Side-chain changes in a nanobody designed against human sialoadhesin

A lone glutamate stands out among the leucines and other mostly uncharged residues at one site on an Ig-like C2-type domain of human sialoadhesin. This domain is the target, and the binder is a nanobody (VHH). Every structure and outcome here is a model's prediction, and none was measured in a laboratory.

Target sequence: PKLSALLDMGQGHMALFICTVDSRPLALLALFHGEHLLATSLGPQVPSHGRFQAKAEANSLKLEVRELGLGDSGSYRCEATNVLGSSNTSLFFQVR

Starting nanobody: EVQLVESGGRLVRTGGSLRLSCAASGLTSIHDVTSWFRQAPGKEREVVADITSASTATWHADFVKGRFTISRDNAKNTVYLQMNSLKPEDTAVYYCARTAFNIPRWIGHWGQGTQVTVSS

Backbone model:
């Protein structure tokens, strides 16, 4: 999977994490921050406090994180899985 | 424990139609991706179509587009493959497979396959 982050500094402190994969059969995707599961292809998997919004499509998972703080820094990992196997990719995201 | 059972494969003439079924039994409370594969003698297994339970998204390989349609009946926990305008090249064992995310683990399952034979 490919994982990237976009930071919007115009209004509020926001990041958009995008995980995509070119997978056949279609893959289920999961996005982690450290060891914590944040979202899957089935929607957000952490308690939503209005800061997290996820959108999933076939082979694509986008997670918007609003009101960024220093605790949102760290390693983010996207795991993609189908019946043939799994793969993952990570990036390090730093706030400030 | 999830079991997948394919059914509906048989001998048909070129131009004919068939509907394959993939029935799941056991615990299936997690959203999934269900796929149809096929494997002809001496060839590698190939993906025919996919469907997700979490959305209405489907995908069909180009070699079957317009002829085959994947669909799902969640009340029956069954995925179908409607095959129209069949060609001899469609002759293969058809398998269904399901990948489910049962947090935090992925669980993958395969059926035993059903033979489809298209006579020229």
């Amino acid at each position: 999977p490919k994982l990237s982050a976009l930071l919007d500094m115009g209004q509020g402190h926001m990041a958009l994490f995008i995980c995509t994969v070119d997978s056949r059969p279609l893959a289920l995707l999961a996005l982690f921050h450290g060891e914590h599961l944040l979202a899957t292809s089935l929607g957000p998997q952490v308690p939503s406090h209005g800061r997290f919004q996820a959108k999933a499509e076939a082979n694509s998972l986008k997670l918007e994180v609003r009101e960024l703080g220093l605790g949102d820094s760290g390693s983010y990992r996207c795991e993609a899985t189908n019946v043939l196997g799994s793969s993952n990719t990570s990036l390090f995201f730093q706030v400030r | 424990e999830v079991q997948l059972v394919e059914s509906g494969g048989r001998l048909v003439r070129t131009g004919g139609s068939l509907r394959l079924s993939c029935a799941a039994s056991g615990l299936t409370s997690i959203h999934d991706v269900t796929s149809w594969f096929r494997q002809a003698p001496g060839k590698e297994r190939e993906v025919v179509a996919d469907i997700t339970s979490a959305s209405t998204a489907t995908w069909h390989a180009d070699f079957v587009k317009g002829r085959f349609t994947i669909s799902r009946d969640n009340a029956k926990n069954t995925v179908y493959l409607q095959m129209n305008s069949l060609k001899p090249e469609d002759t293969a064992v058809y398998y269904c497979a399901r990948t489910a995310f049962n947090i935090p683990r992925w669980i993958g399952h395969w059926g035993q396959g059903t033979q489809v034979t298209v006579s020229s």

Residues are numbered sequentially along each chain, not by an antibody scheme. Each variant is made from, and compared with, the best design so far.

The first variant carries P104N in the binder's CDR3. The model cannot place the starting design reliably on the target, so none of its residues, this proline included, has assignable contacts. Predicted binding stays about the same. Trading a rigid ring for a flexible, polar amide leaves the placement unresolved.

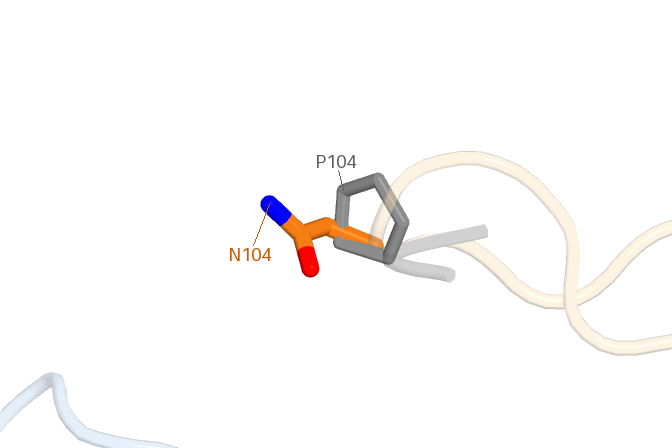
P104N, with the old side chain gray and the new one orange; target residues, blue in close-ups, are too distant to appear here. In every panel, a dashed line is a polar contact in that particular model; some don't hold up in repeat predictions, and the text doesn't count them.

H31K replaces a CDR1 histidine that has no defined partner with a long, positive side chain. By the model, binding is about as likely as before, and the nanobody still has no settled position.

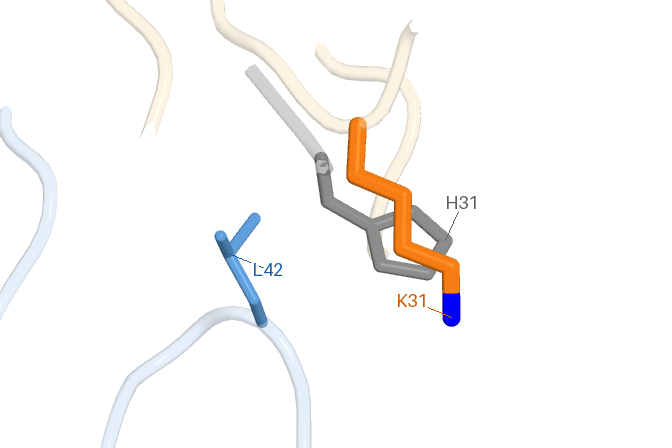
H31K beside target L42.

A97V adds branching to the alanine at the base of CDR3. This variant is predicted to bind worse. No dependable interface emerges, so contacts cannot explain the decline.

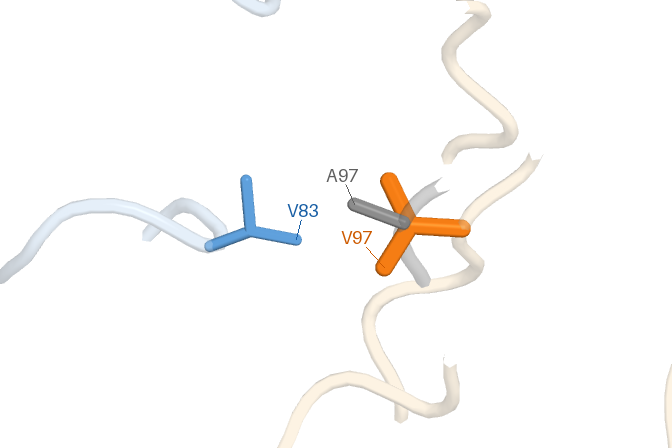
A97V beside target V83.

The next variant changes all three loops, with H31D in CDR1, A54V in CDR2 and W106S in CDR3. The prediction is essentially unchanged. Placement remains uncertain, and the individual changes could be neutral or could offset one another.

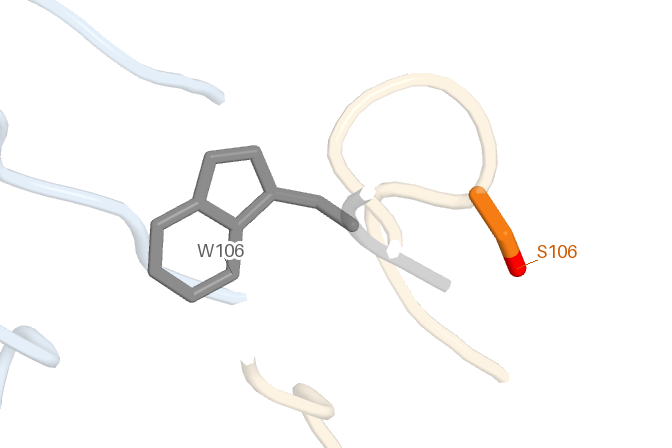
W106S, with the old binder laid onto the new pose and no target residue near enough to draw.

T99N exchanges a CDR3 threonine, also without known contacts, for asparagine. Predicted binding holds roughly level. Binder N99 does hydrogen-bond to the backbone of target T81 and rest against target N82 and V83, but these contacts bring no clear advantage.

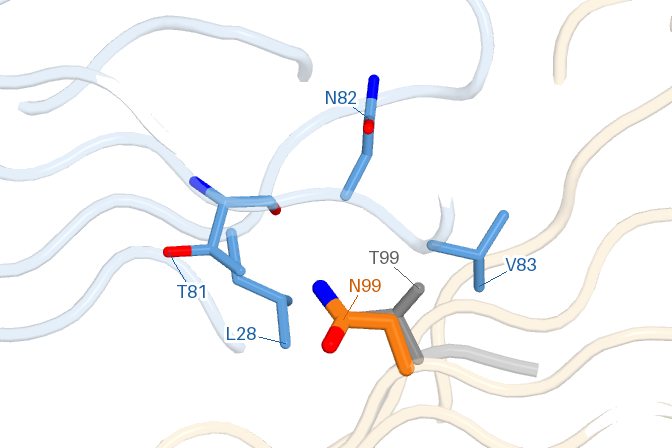
T99N with target L28, T81, N82 and V83.

D50W puts a bulky indole in place of a CDR2 aspartate. The model finds this nanobody less likely to bind. It offers no trustworthy placement, leaving the cause open.

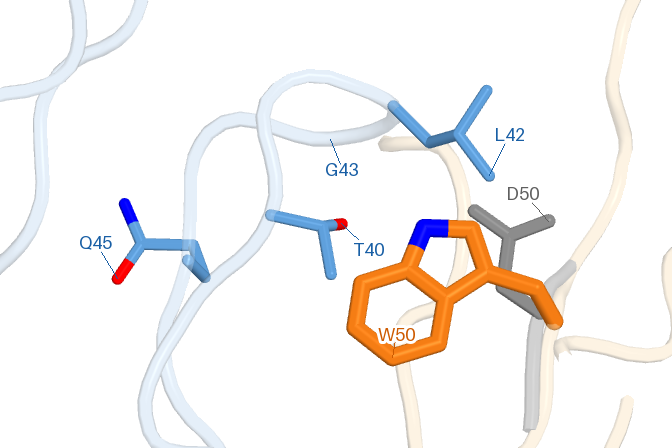
D50W, with the old binder laid onto the new pose, near target T40, L42, G43 and Q45.

D50G instead removes that aspartate's side chain. The variant is predicted to bind worse, again without a defined interface. Since both a larger and a smaller residue do poorly, the aspartate itself may supply something useful.

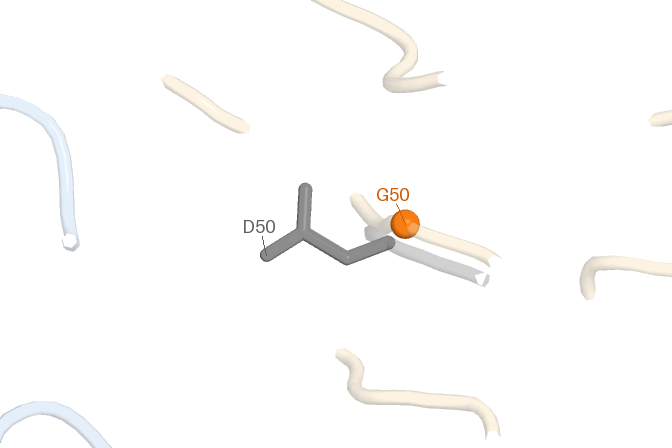
D50G, with the old binder laid onto the new pose and no target residue within drawing range.

H31V in CDR1 is next combined with T99L and W106Y in CDR3, still on the unplaced starting design. The combination is predicted to bind better and becomes the best design so far. Binder V31 lies against target L42, while binder L99 nestles among target L28, T81, N82 and V83. Binder Y106 meets target L28, L29 and T81 and hydrogen-bonds to the backbone of target S41. Aliphatic side chains plausibly suit this leucine-rich surface, and tyrosine offers both a ring to bury and a hydroxyl for exposed backbone. No single change can take the credit, and all three are carried forward.

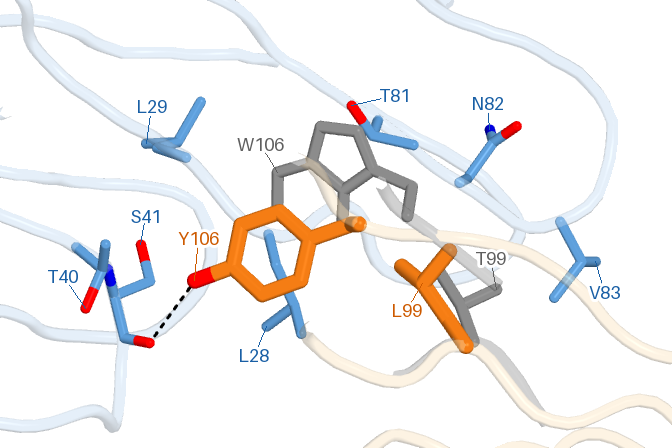
W106Y and T99L with target L28, L29, S41, T81, N82 and V83.

T52Y enlarges a CDR2 threonine that touches target L42. By the model, the variant is more likely to bind, and the change is kept. Binder Y52 sits against target L28, E57 and A58, and nearby binder S55 gains a hydrogen bond to E57, the site's glutamate. The ring probably bridges the leucine surface and the glutamate's strand while positioning CDR2 for that bond.

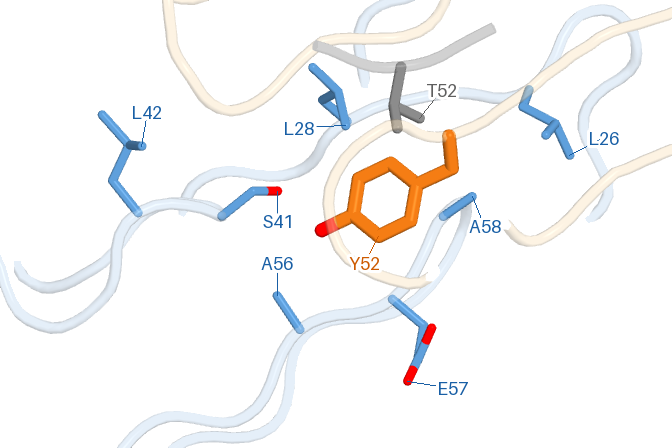
T52Y with target L28, L42, E57 and A58.

D50G, Y52R and R98L are then applied together. In the best design so far, binder D50 touches target P25 and L26 and hydrogen-bonds to the L26 backbone, binder Y52 covers target L28, E57 and A58, and R98 in CDR3 only grazes target V83. Predicted binding is far worse, and the model can no longer settle on a placement. Losing the backbone bond and the aromatic ring could both matter, though the effects of the changes cannot be separated.

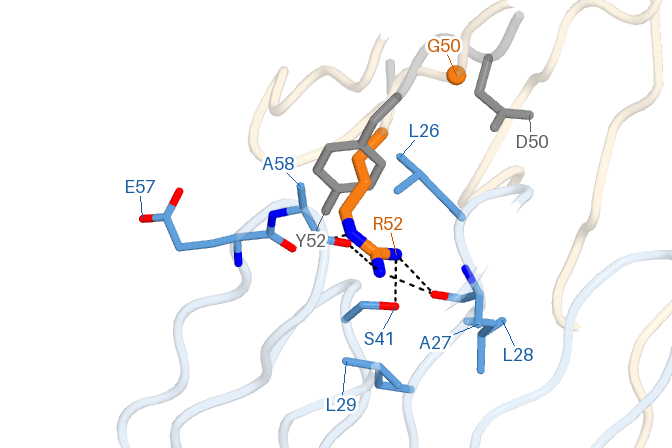
Y52R and D50G with target L26, L28, E57 and A58.

Y52N alone swaps the ring lying on target L28, E57 and A58 for a short amide. The model rates binding as much less likely. Binder N52 merely brushes target L26, binder S55 loses its bond to target E57, and binder Y106 loses both its packing and its backbone bond at target L29. Asparagine seems too small to fill the space, with effects that spread to CDR3.

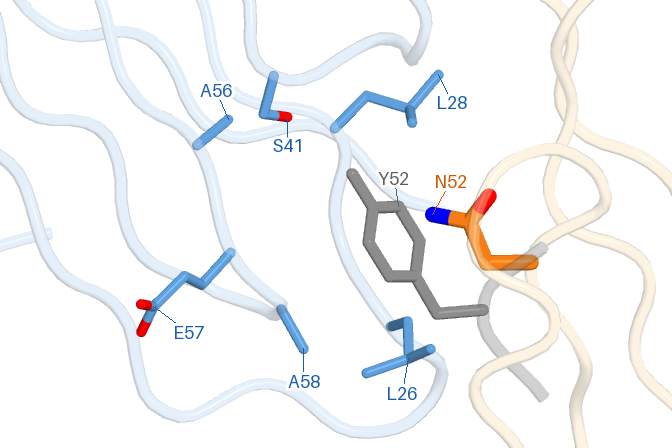
Y52N with target L26, L28, E57 and A58.

Y106S shortens the CDR3 tyrosine, which at this stage contacts target L28, L29 and T81 and bonds to the backbone of target L29 and S41. A large drop in predicted binding follows. The serine scarcely reaches target L28 and T81, and the bond from binder S55 to target E57 disappears. New contacts of binder L99 with target V83 and binder F101 with target L28 do not compensate. A hydroxyl is apparently of little use here without a ring to fill the gap and carry it to the backbone.

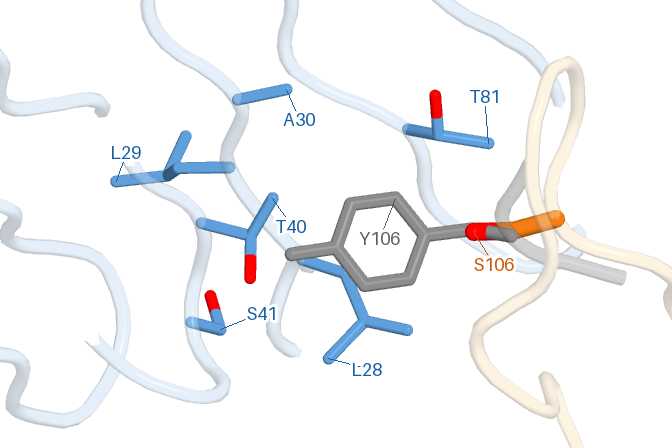
Y106S with target L28, L29, S41 and T81.

S55M replaces the CDR2 serine that hydrogen-bonds to target E57. This variant is predicted to bind far worse. Methionine leans on target A56 and E57 but has no side-chain donor for the carboxylate. Binder Y52 leaves E57 for target L26 and backbone bonds with target A27 and N59, while binder V33 and Y106 lose their packing on target L26 and L29, respectively. The serine's bond, and the arrangement it supports, appear to be worth more than the new contacts.

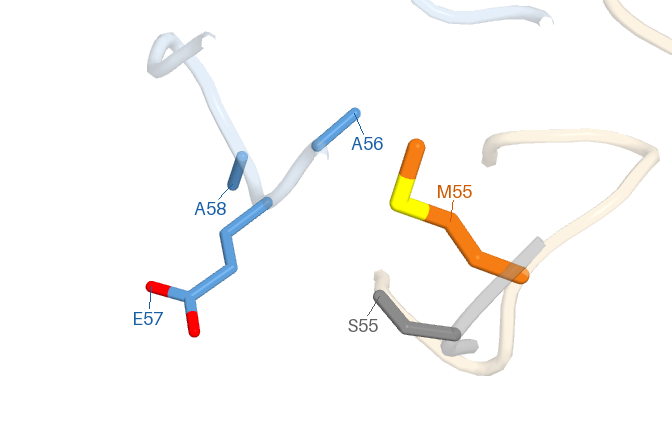
S55M with target A56, E57 and A58.

Y52W places a larger aromatic group where tyrosine meets target L28, E57 and A58. Binding becomes less likely, by the model, though the setback is milder than with asparagine. Tryptophan keeps those partners and adds target A56, and binder L99 reaches target V83, but binder S55 again loses its bond to target E57. The indole probably preserves the packing while being too bulky for the neighboring polar contact.

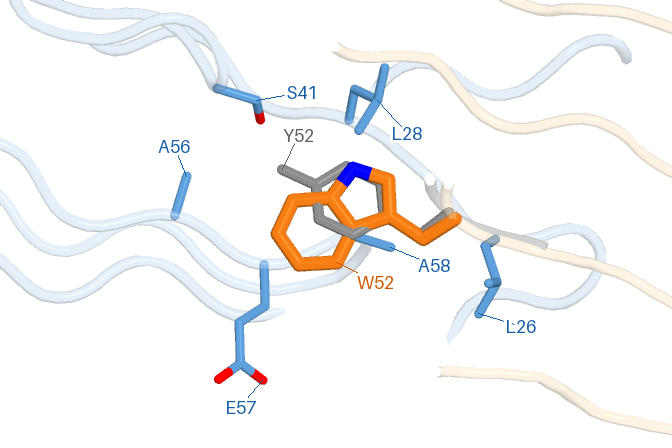
Y52W with target L28, A56, E57 and A58.

V33D introduces a charge at a CDR1 valine that rests on target L26 and L28. The variant is predicted to bind much worse and has no reliable position on the target. The likely cause is the cost of stripping water from a carboxylate to bury it against leucines.

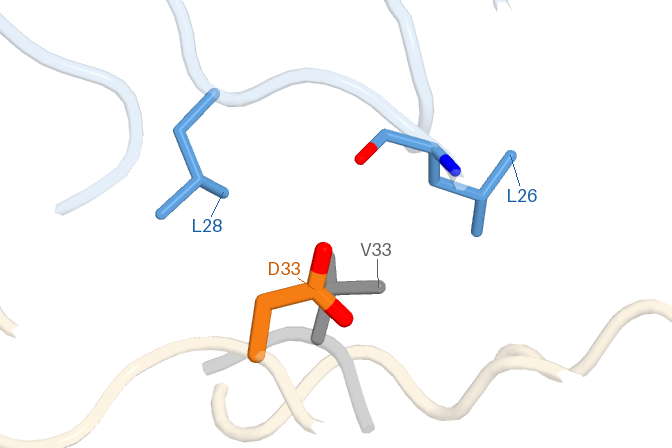
V33D with target L26 and L28.

A57T adds a hydroxyl and a methyl group to a binder CDR2 alanine that makes no consistent target contact. The model predicts better binding, and the change is retained. Binder T57 hydrogen-bonds to target E57 while binder S55 keeps its own bond, and binder F101 gains contact with target L37. A carboxylate can accept several hydrogen bonds, so the added donor probably reinforces the existing arrangement.

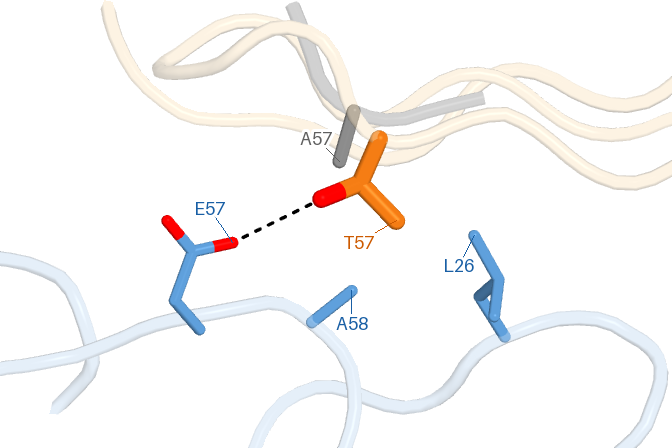
Binder A57T with target L26, E57 and A58.

The best design overall carries H31V, T52Y, A57T, T99L and W106Y. It is predicted to bind far better than the starting nanobody, although the model is only moderately confident of its interface.

Final nanobody: EVQLVESGGRLVRTGGSLRLSCAASGLTSIVDVTSWFRQAPGKEREVVADIYSASTTTWHADFVKGRFTISRDNAKNTVYLQMNSLKPEDTAVYYCARLAFNIPRYIGHWGQGTQVTVSS

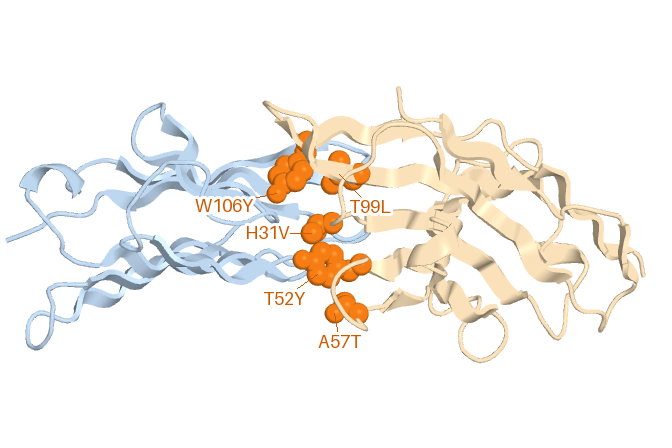
The whole final complex, with the target pale blue, the binder pale orange and side chains that differ from the start as orange spheres.

The predictions favor a binder that covers the target's L26, L28 and L42 with nonpolar side chains, here binder V31, V33, L99 and F101. Tyrosine is the preferred residue among those tried at binder positions 52 and 106, where both rings meet target L28 and Y106 also bonds to target L29 and S41. Target E57 is best served by small hydrogen-bond donors, serine at binder position 55 and threonine at 57, and aspartate is favored at binder position 50, beside the target's L26 backbone. Around this center, binder A97 and the framework residues F37, V47, W59 and W110 cover target R24, P25, V83 and L84, although the framework positions were never varied.

In the binder, the predictions argue against a negative charge at 33, glycine or tryptophan at 50, a short amide or an oversized ring at 52, methionine at 55, valine at 97 and loss of the ring at 106. In these variants, extra contacts elsewhere never make up for changes that break the hydrogen bond to the target's glutamate.